Mutations in a minibinder against a Streptomyces ABM domain-containing protein

Target, an ABM domain-containing protein from Streptomyces: MAGGYALVVRFTLRDSSAALQFDDLVAQTIEGIRTEAGTLVYAVHTPVDEPLVRVFYELYADRDAFEVHEDQVHTQRFLAAREVLLSNVEVTFLNELEDLSKRPGTEQS

Starting minibinder, 85 residues: DAELDRLEREAKNAYAEGRRQSGGEPDEVMDYSFRHLMRLAPFLRELLRRIDEAGGEDEELKEQARIVRTGFKRLLREFIRLFVQ

Predicted structure:
Amino acid sequence: MAGGYALVVRFTLRDSSAALQFDDLVAQTIEGIRTEAGTLVYAVHTPVDEPLVRVFYELYADRDAFEVHEDQVHTQRFLAAREVLLSNVEVTFLNELEDLSKRPGTEQS
Amino acid sequence: DAELDRLEREAKNAYAEGRRQSGGEPDEVMDYSFRHLMRLAPFLRELLRRIDEAGGEDEELKEQARIVRTGFKRLLREFIRLFVQ
């Protein structure tokens, strides 16, 4: 029924130096993201065998929560600063099927 | 910044053309990318305004504006490249 709004974003970094800088930029940004009540999951990954790739899974309470995240100063800075580091970005937009999902840190008794 | 003005104009034209070519069908990736551009434009403008108000003496603001301007120009160029045919 009601479910979150989500994205999977695949970033390809230009080289190893860019990847380190990207991770540092994410580290600078995540503190602000942690203050966002409507951002339910913001998970950063590397694929097992692709050291120049980062895969983000982002889950928002709804589309409005996503827009709130997009409007934050830390998000705008991240958006702009990462561009010089990237060779490619791929985005997939998702509707969460909440009935078929288990969210991290959620306790249901 | 004449180059930035030109790139913004070209990106807006590319978006309008992309919408016409799709027959008006939504393209979530193109729309998402364009909304990023439309958010960054006023954000950079505000950074520049604050720098002027500080008399050019706020080094952190100046560095933020430099980073944002560079990234915004790159994002504009990439948008034009990907969504103009």
């Amino acid at each position: 029924m009601a479910g979150g709004y989500a994205l999977v974003v695949r970033f390809t970094l230009r080289d190893s130096s860019a990847a380190l800088q990207f991770d540092d930029l994410v580290a600078q940004t995540i503190e602000g993201i942690r203050t966002e009540a409507g951002t339910l999951v913001y998970a950063v990954h590397t694929p097992v065998d692709e050291p120049l790739v980062r895969v983000f899974y982002e889950l928002y309470a709804d589309r409005d929560a996503f827009e709130v995240h997009e409007d934050q100063v830390h998000t705008q800075r991240f958006l702009a600063a990462r561009e010089v580091l990237l060779s490619n970005v791929e985005v997939t937009f998702l509707n969460e099927l909440e009935d078929l999902s288990k969210r991290p840190g959620t306790e249901q008794s | 910044d004449a180059e930035l003005d030109r790139l913004e104009r070209e990106a807006k034209n590319a978006y309008a053309e992309g919408r016409r070519q799709s027959g008006g069908e939504p393209d979530e990736v193109m729309d998402y990318s364009f909304r990023h551009l439309m958010r960054l434009a006023p954000f950079l403008r505000e950074l520049l305004r604050r720098i002027d108000e500080a008399g050019g003496e706020d080094e952190e603001l100046k560095e933020q504006a430099r980073i944002v301007r560079t990234g915004f120009k790159r994002l504009l160029r990439e948008f034009i490249r990907l969504f103009v045919q």

The site comprised a helical stretch of the target from Arg63 to Val84, mixing charged, polar and nonpolar side chains, and strand residues from Asn88 to Phe93. The binder faced it with its second and third helices. All structures and outcomes here were computed, and none was measured in an experiment.

Trial 1 put asparagine in place of Leu40 and valine in place of Ile67, which together were expected to reduce affinity sharply. The original residues had rested against the target's Gln76 and Leu79, and its Ala81, respectively. The variant could not be placed reliably, perhaps because both helices lost nonpolar surface.

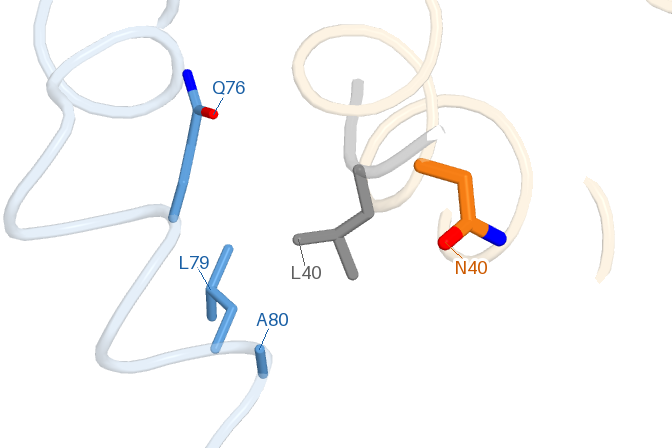
Asparagine (orange) in place of Leu40 (gray), with target Gln76, Leu79 and Ala80 (blue). These views use one predicted model apiece and draw its polar contacts as dashes; the discussion ignores those that don't recur across predictions.

Trial 2, leucine in place of Arg74 in the third helix, left predicted affinity about the same. Leucine kept the contacts with target Glu83 and Val84 and removed a positive charge near target Arg14, but the starting design remained the current lead.

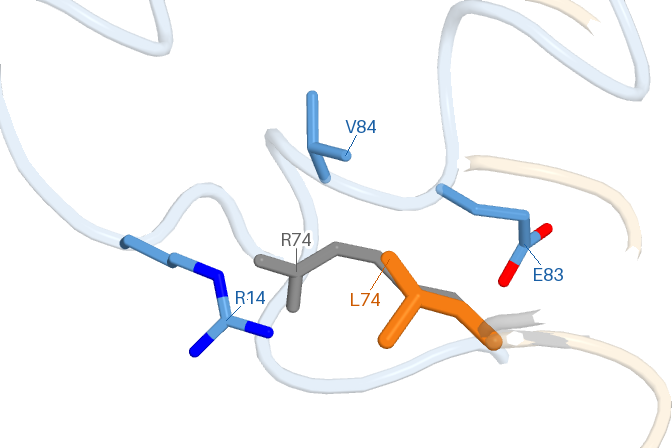
Leucine in place of Arg74, with target Arg14, Glu83 and Val84.

In trial 3, arginine in place of Pro42 was expected to enhance affinity greatly, and the variant became the current lead. Neither residue touched the target consistently, and binder Leu75 lost contact with target Leu79, so the contacts did not explain the gain. Proline disrupts helical hydrogen bonding, and removing it may have steadied the second helix.

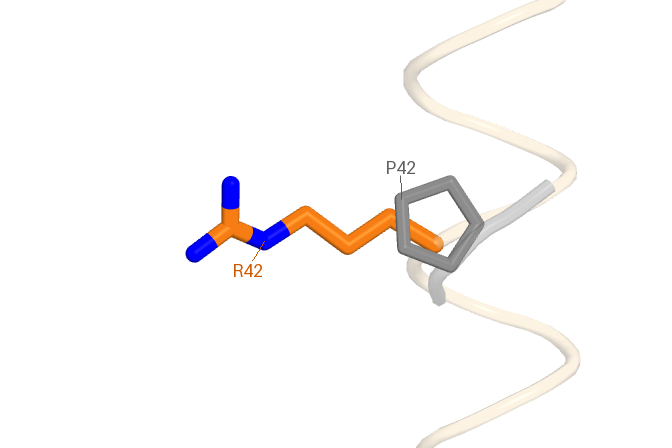
Arginine in place of Pro42, with no target residue near enough to show.

Trial 4 combined serine in place of Phe43 with asparagine in place of Val68, and predicted affinity fell steeply. Phe43 had lain against target Val73, Gln76 and Arg77, and Val68 against target Ala80. No dependable binding arrangement emerged, suggesting that the polar pair could not replace this packing.

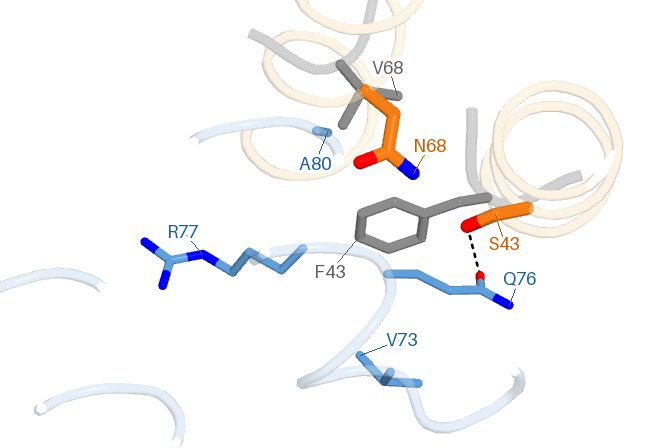
Serine in place of Phe43 and asparagine in place of Val68, with target Val73, Gln76, Arg77 and Ala80.

Leucine in place of Phe43, in trial 5, was expected to reduce affinity. Leucine still met target Gln76 but lost Val73 and Arg77. Although hydrophobic, it was apparently too small to cover the same surface as the ring.

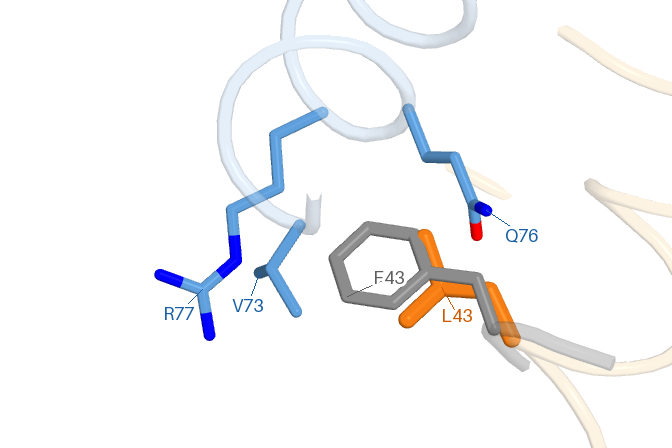
Leucine in place of Phe43, with target Val73, Gln76 and Arg77.

Trial 6 put asparagine in place of Arg39, with a large expected reduction in affinity. From the second helix, arginine had formed salt bridges with target Glu67 and Asp71 and leaned on Glu70. A short, neutral amide cannot supply that charge pairing, which may be why the modelled complex became uncertain.

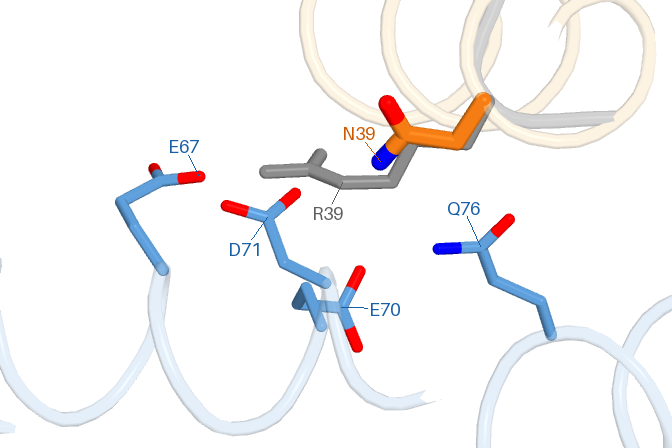
Asparagine in place of Arg39, laid onto the earlier design's pose, with target Glu67, Glu70, Asp71 and Gln76.

With methionine in place of Gln64, trial 7 made little difference to predicted affinity. This third-helix position went from grazing target Arg77 to packing against it, but the mutation was not kept.

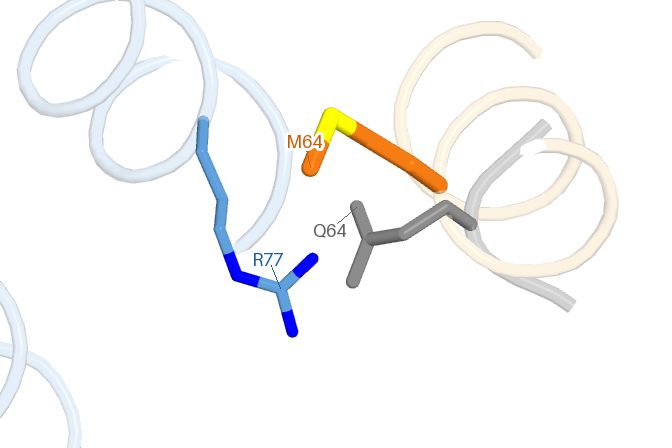
Methionine in place of Gln64, with target Arg77.

In trial 8, serine in place of Leu75 was expected to reduce affinity greatly. Packing against target Glu83 gave way to a hydrogen bond, and binder Arg74 gained one to the backbone of target Leu86. Binder Tyr32 left target Leu7 and Val91 and replaced binder His36 in hydrogen bonding to target Glu70. The new polar contacts apparently did not repay the lost packing.

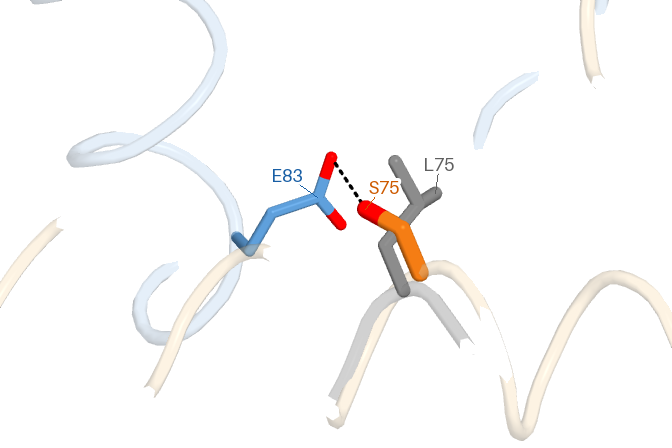
Serine in place of Leu75, with target Glu83.

Proline in place of Arg39 brought a steep drop in predicted affinity in trial 9. It removed the charge that had paired with target Glu67 and Asp71 and probably distorted the second helix too. The binder's position on the target was left unresolved.

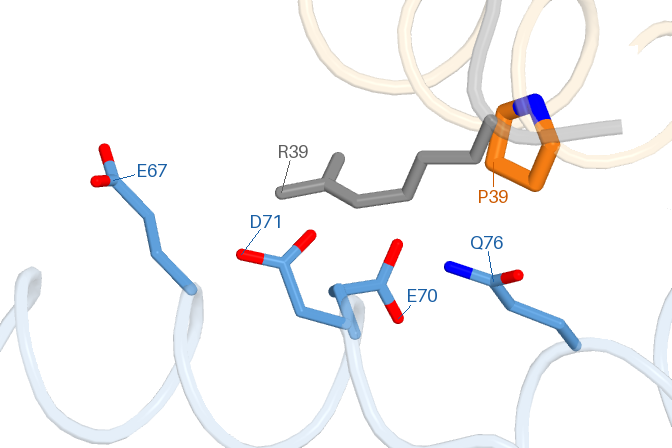
Proline in place of Arg39, with target Glu67, Glu70, Asp71 and Gln76.

Trial 10 paired proline in place of Gly71 with arginine in place of Leu75 and was expected to reduce affinity sharply. Gly71 had just brushed target Ala80 and Glu83, while Leu75 had rested on Glu83. No reliable complex was obtained, and either a kinked third helix or the loss of a nonpolar side chain could have contributed.

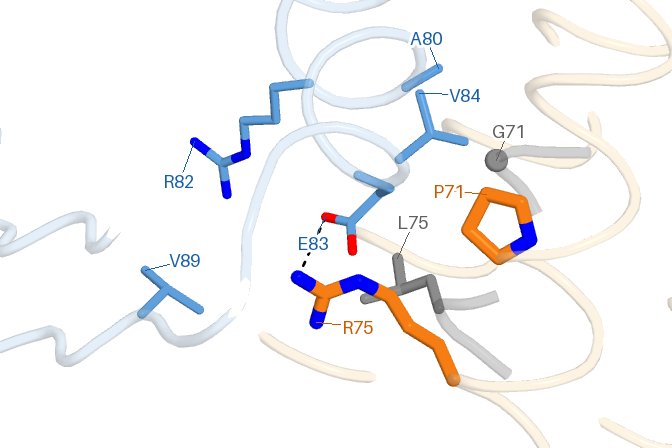
Proline in place of Gly71 and arginine in place of Leu75, with target Ala80, Arg82, Glu83, Val84 and Val89.

Trial 11, lysine in place of Arg39, was expected to reduce affinity. Lysine preserved the salt bridges to target Glu67 and Asp71 but no longer lay against Glu70. Arginine's broad, flat guanidinium group therefore seemed to offer something beyond charge.

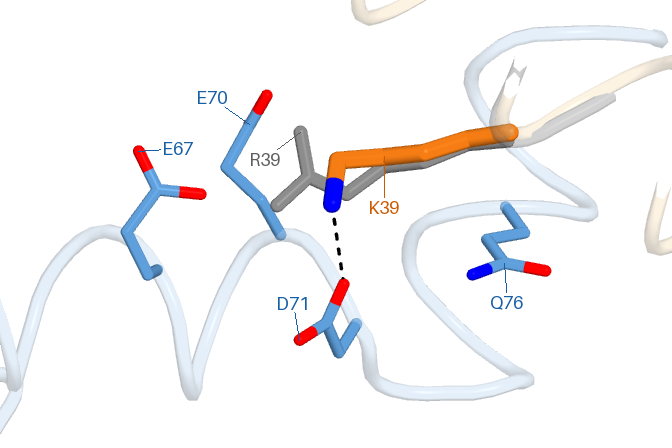
Lysine in place of Arg39, with target Glu67, Glu70, Asp71 and Gln76.

Trial 12 again put leucine in place of Arg74, now alongside Arg42. This time it was expected to enhance affinity and joined the current lead. Leucine held on to target Glu83 and Val84 while plausibly relieving repulsion from target Arg14. The same local changes had occurred in trial 2, so they did not explain the different outcome.

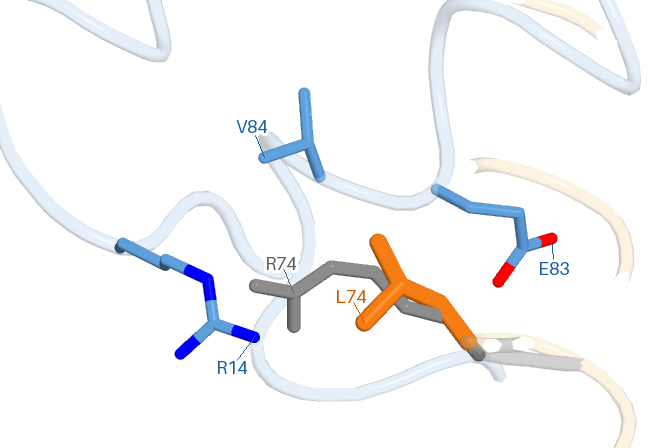
Leucine in place of Arg74, with target Arg14, Glu83 and Val84.

In trial 13, phenylalanine in place of Glu28 lowered predicted affinity. Both side chains reached from the second helix to target Phe93. Pairing the aromatic rings added no new partner, and the contacts gave no clear reason for the decline.

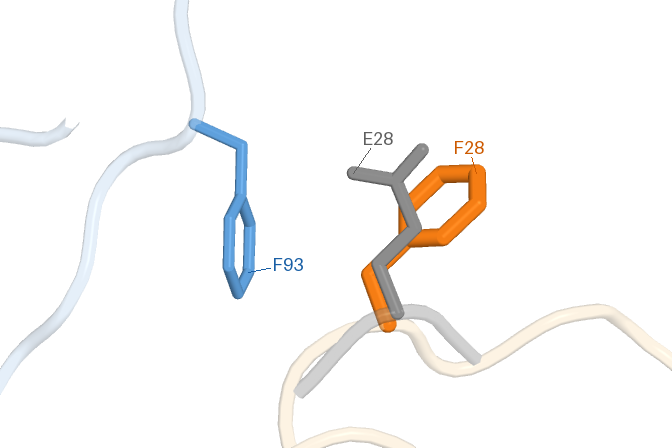
Phenylalanine in place of Glu28, with target Phe93.

Tyrosine in place of Glu28 and isoleucine in place of Gly71, in trial 14, were expected to reduce affinity greatly. The variant had no well-defined position on the target. Isoleucine may have crowded target Ala80 and Glu83, though its effect could not be separated from that of tyrosine near target Phe93.

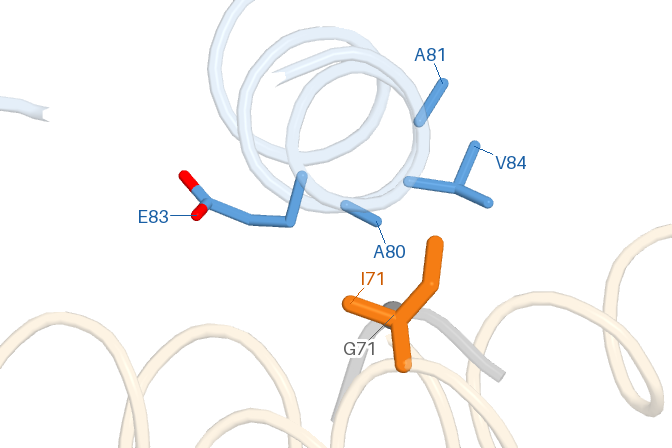
Isoleucine in place of Gly71, with target Ala80, Ala81, Glu83 and Val84.

Trial 15 put leucine in place of Phe43 and methionine in place of Val68, for a large predicted loss of affinity. Leucine only skimmed target Val73 and Gln76, and methionine met Gln76 where valine had met Ala80. Binder Leu40 also gained contact with Gln76, but binder Tyr32 lost target Leu7 and Val91, and Arg42 lost a salt bridge it had by then formed with target Asp71. The pair appeared to unsettle the wider interface.

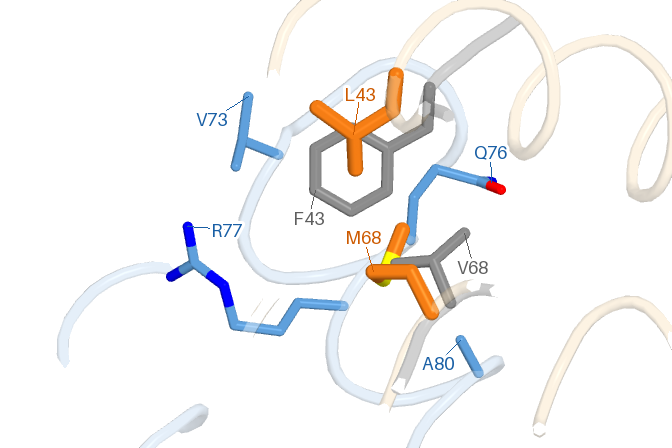
Leucine in place of Phe43 and methionine in place of Val68, with target Val73, Gln76, Arg77 and Ala80.

In trial 16, asparagine in place of Gly71 was expected to reduce affinity sharply. As with the variants carrying proline or isoleucine here, no trustworthy complex resulted. This single mutation suggested that the close approach to target Ala80 and Glu83 left little room for a side chain.

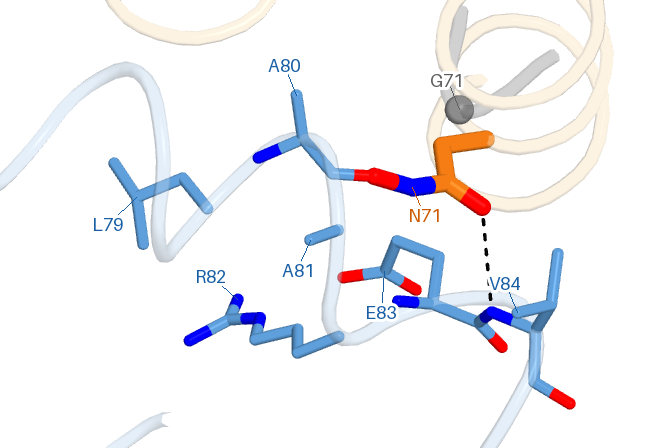
Asparagine in place of Gly71, with target residues Leu79 through Val84.

Trial 17 combined glutamine in place of His36 with lysine in place of Leu82. The pair was expected to enhance affinity, and both entered the current lead. Glutamine kept histidine's contact with target Leu79 but not its hydrogen bond to Glu70, which binder Tyr32 took up while leaving target Leu7 and Val91. Lysine hydrogen bonded to the backbone of target Val89, whereas leucine had lacked a lasting partner. That bond may have helped, but neither mutation was tested alone.

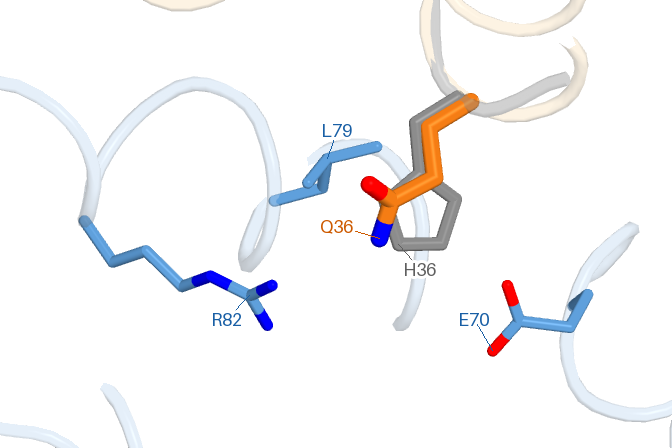
Glutamine in place of His36, with target Glu70, Leu79 and Arg82.

Methionine in place of Arg35 left predicted affinity essentially unchanged in trial 18 and was not retained. It removed a second-helix positive charge near target Arg63 but made no persistent contact of its own.

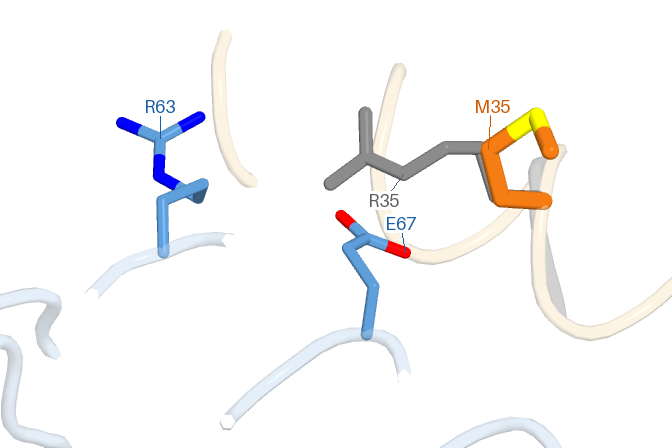
Methionine in place of Arg35, with target Arg63 and Glu67.

Trial 19, arginine in place of Gln36 with methionine in place of Phe43, was expected to reduce affinity. Arginine stayed against target Leu79 and formed a salt bridge with Glu70, but sat near the target's positive Arg82. Methionine kept only target Gln76. Elsewhere, binder Tyr32 traded target Glu70 for Val91, binder Val29 reached target Phe93, and binder Arg35 paired with target Glu67. Repulsion, the missing ring or both may have outweighed these additions.

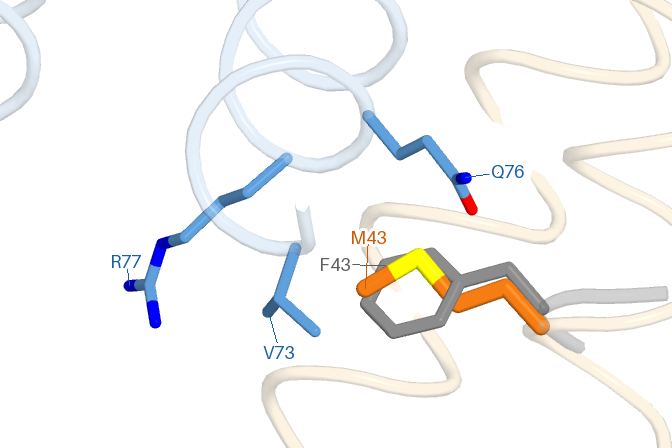
Methionine in place of Phe43, with target Val73, Gln76 and Arg77.

The best design was that of trial 17, with arginine in place of Pro42, leucine in place of Arg74, glutamine in place of His36 and lysine in place of Leu82. Its interface was modelled with confidence, and its predicted affinity was far above that of the start.

Final sequence: DAELDRLEREAKNAYAEGRRQSGGEPDEVMDYSFRQLMRLARFLRELLRRIDEAGGEDEELKEQARIVRTGFKLLLREFIRKFVQ

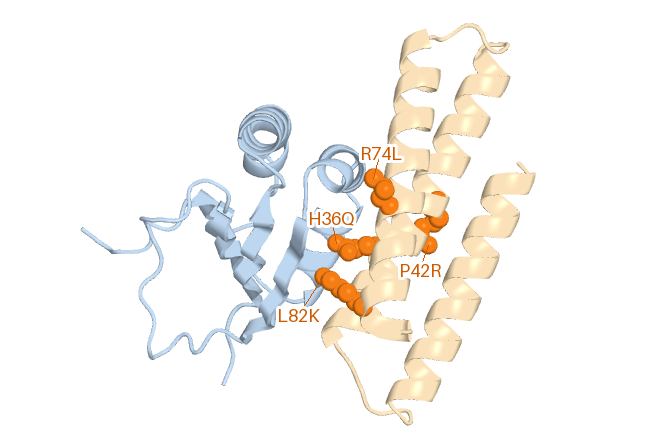
The final complex, with the target pale blue, the binder pale orange and side chains that differ from the start as orange spheres.

On the binder's second helix, the predictions favored arginine at 39 against the target's acidic Glu67 and Asp71, and phenylalanine at 43 across target Val73, Gln76 and Arg77. Even lysine and leucine, respectively, fell short. They also preferred arginine to proline at 42 and glutamate to phenylalanine at 28. Binder Tyr32 lay against target Phe66, Glu70 and Phe93, and binder Leu40, Ile67 and Val68 covered target Leu79 to Ala81, although none of these was mutated alone.

On the third helix, the predictions favored glycine at 71 and leucine at 75 near target Glu83, plus leucine at 74 once Arg42 was present. Lysine at 82 was favored together with glutamine at 36. The changes to avoid were proline within the contacting helices, added bulk at 71, loss of arginine at 39, and smaller or polar replacements for the binder's hydrophobic contacts.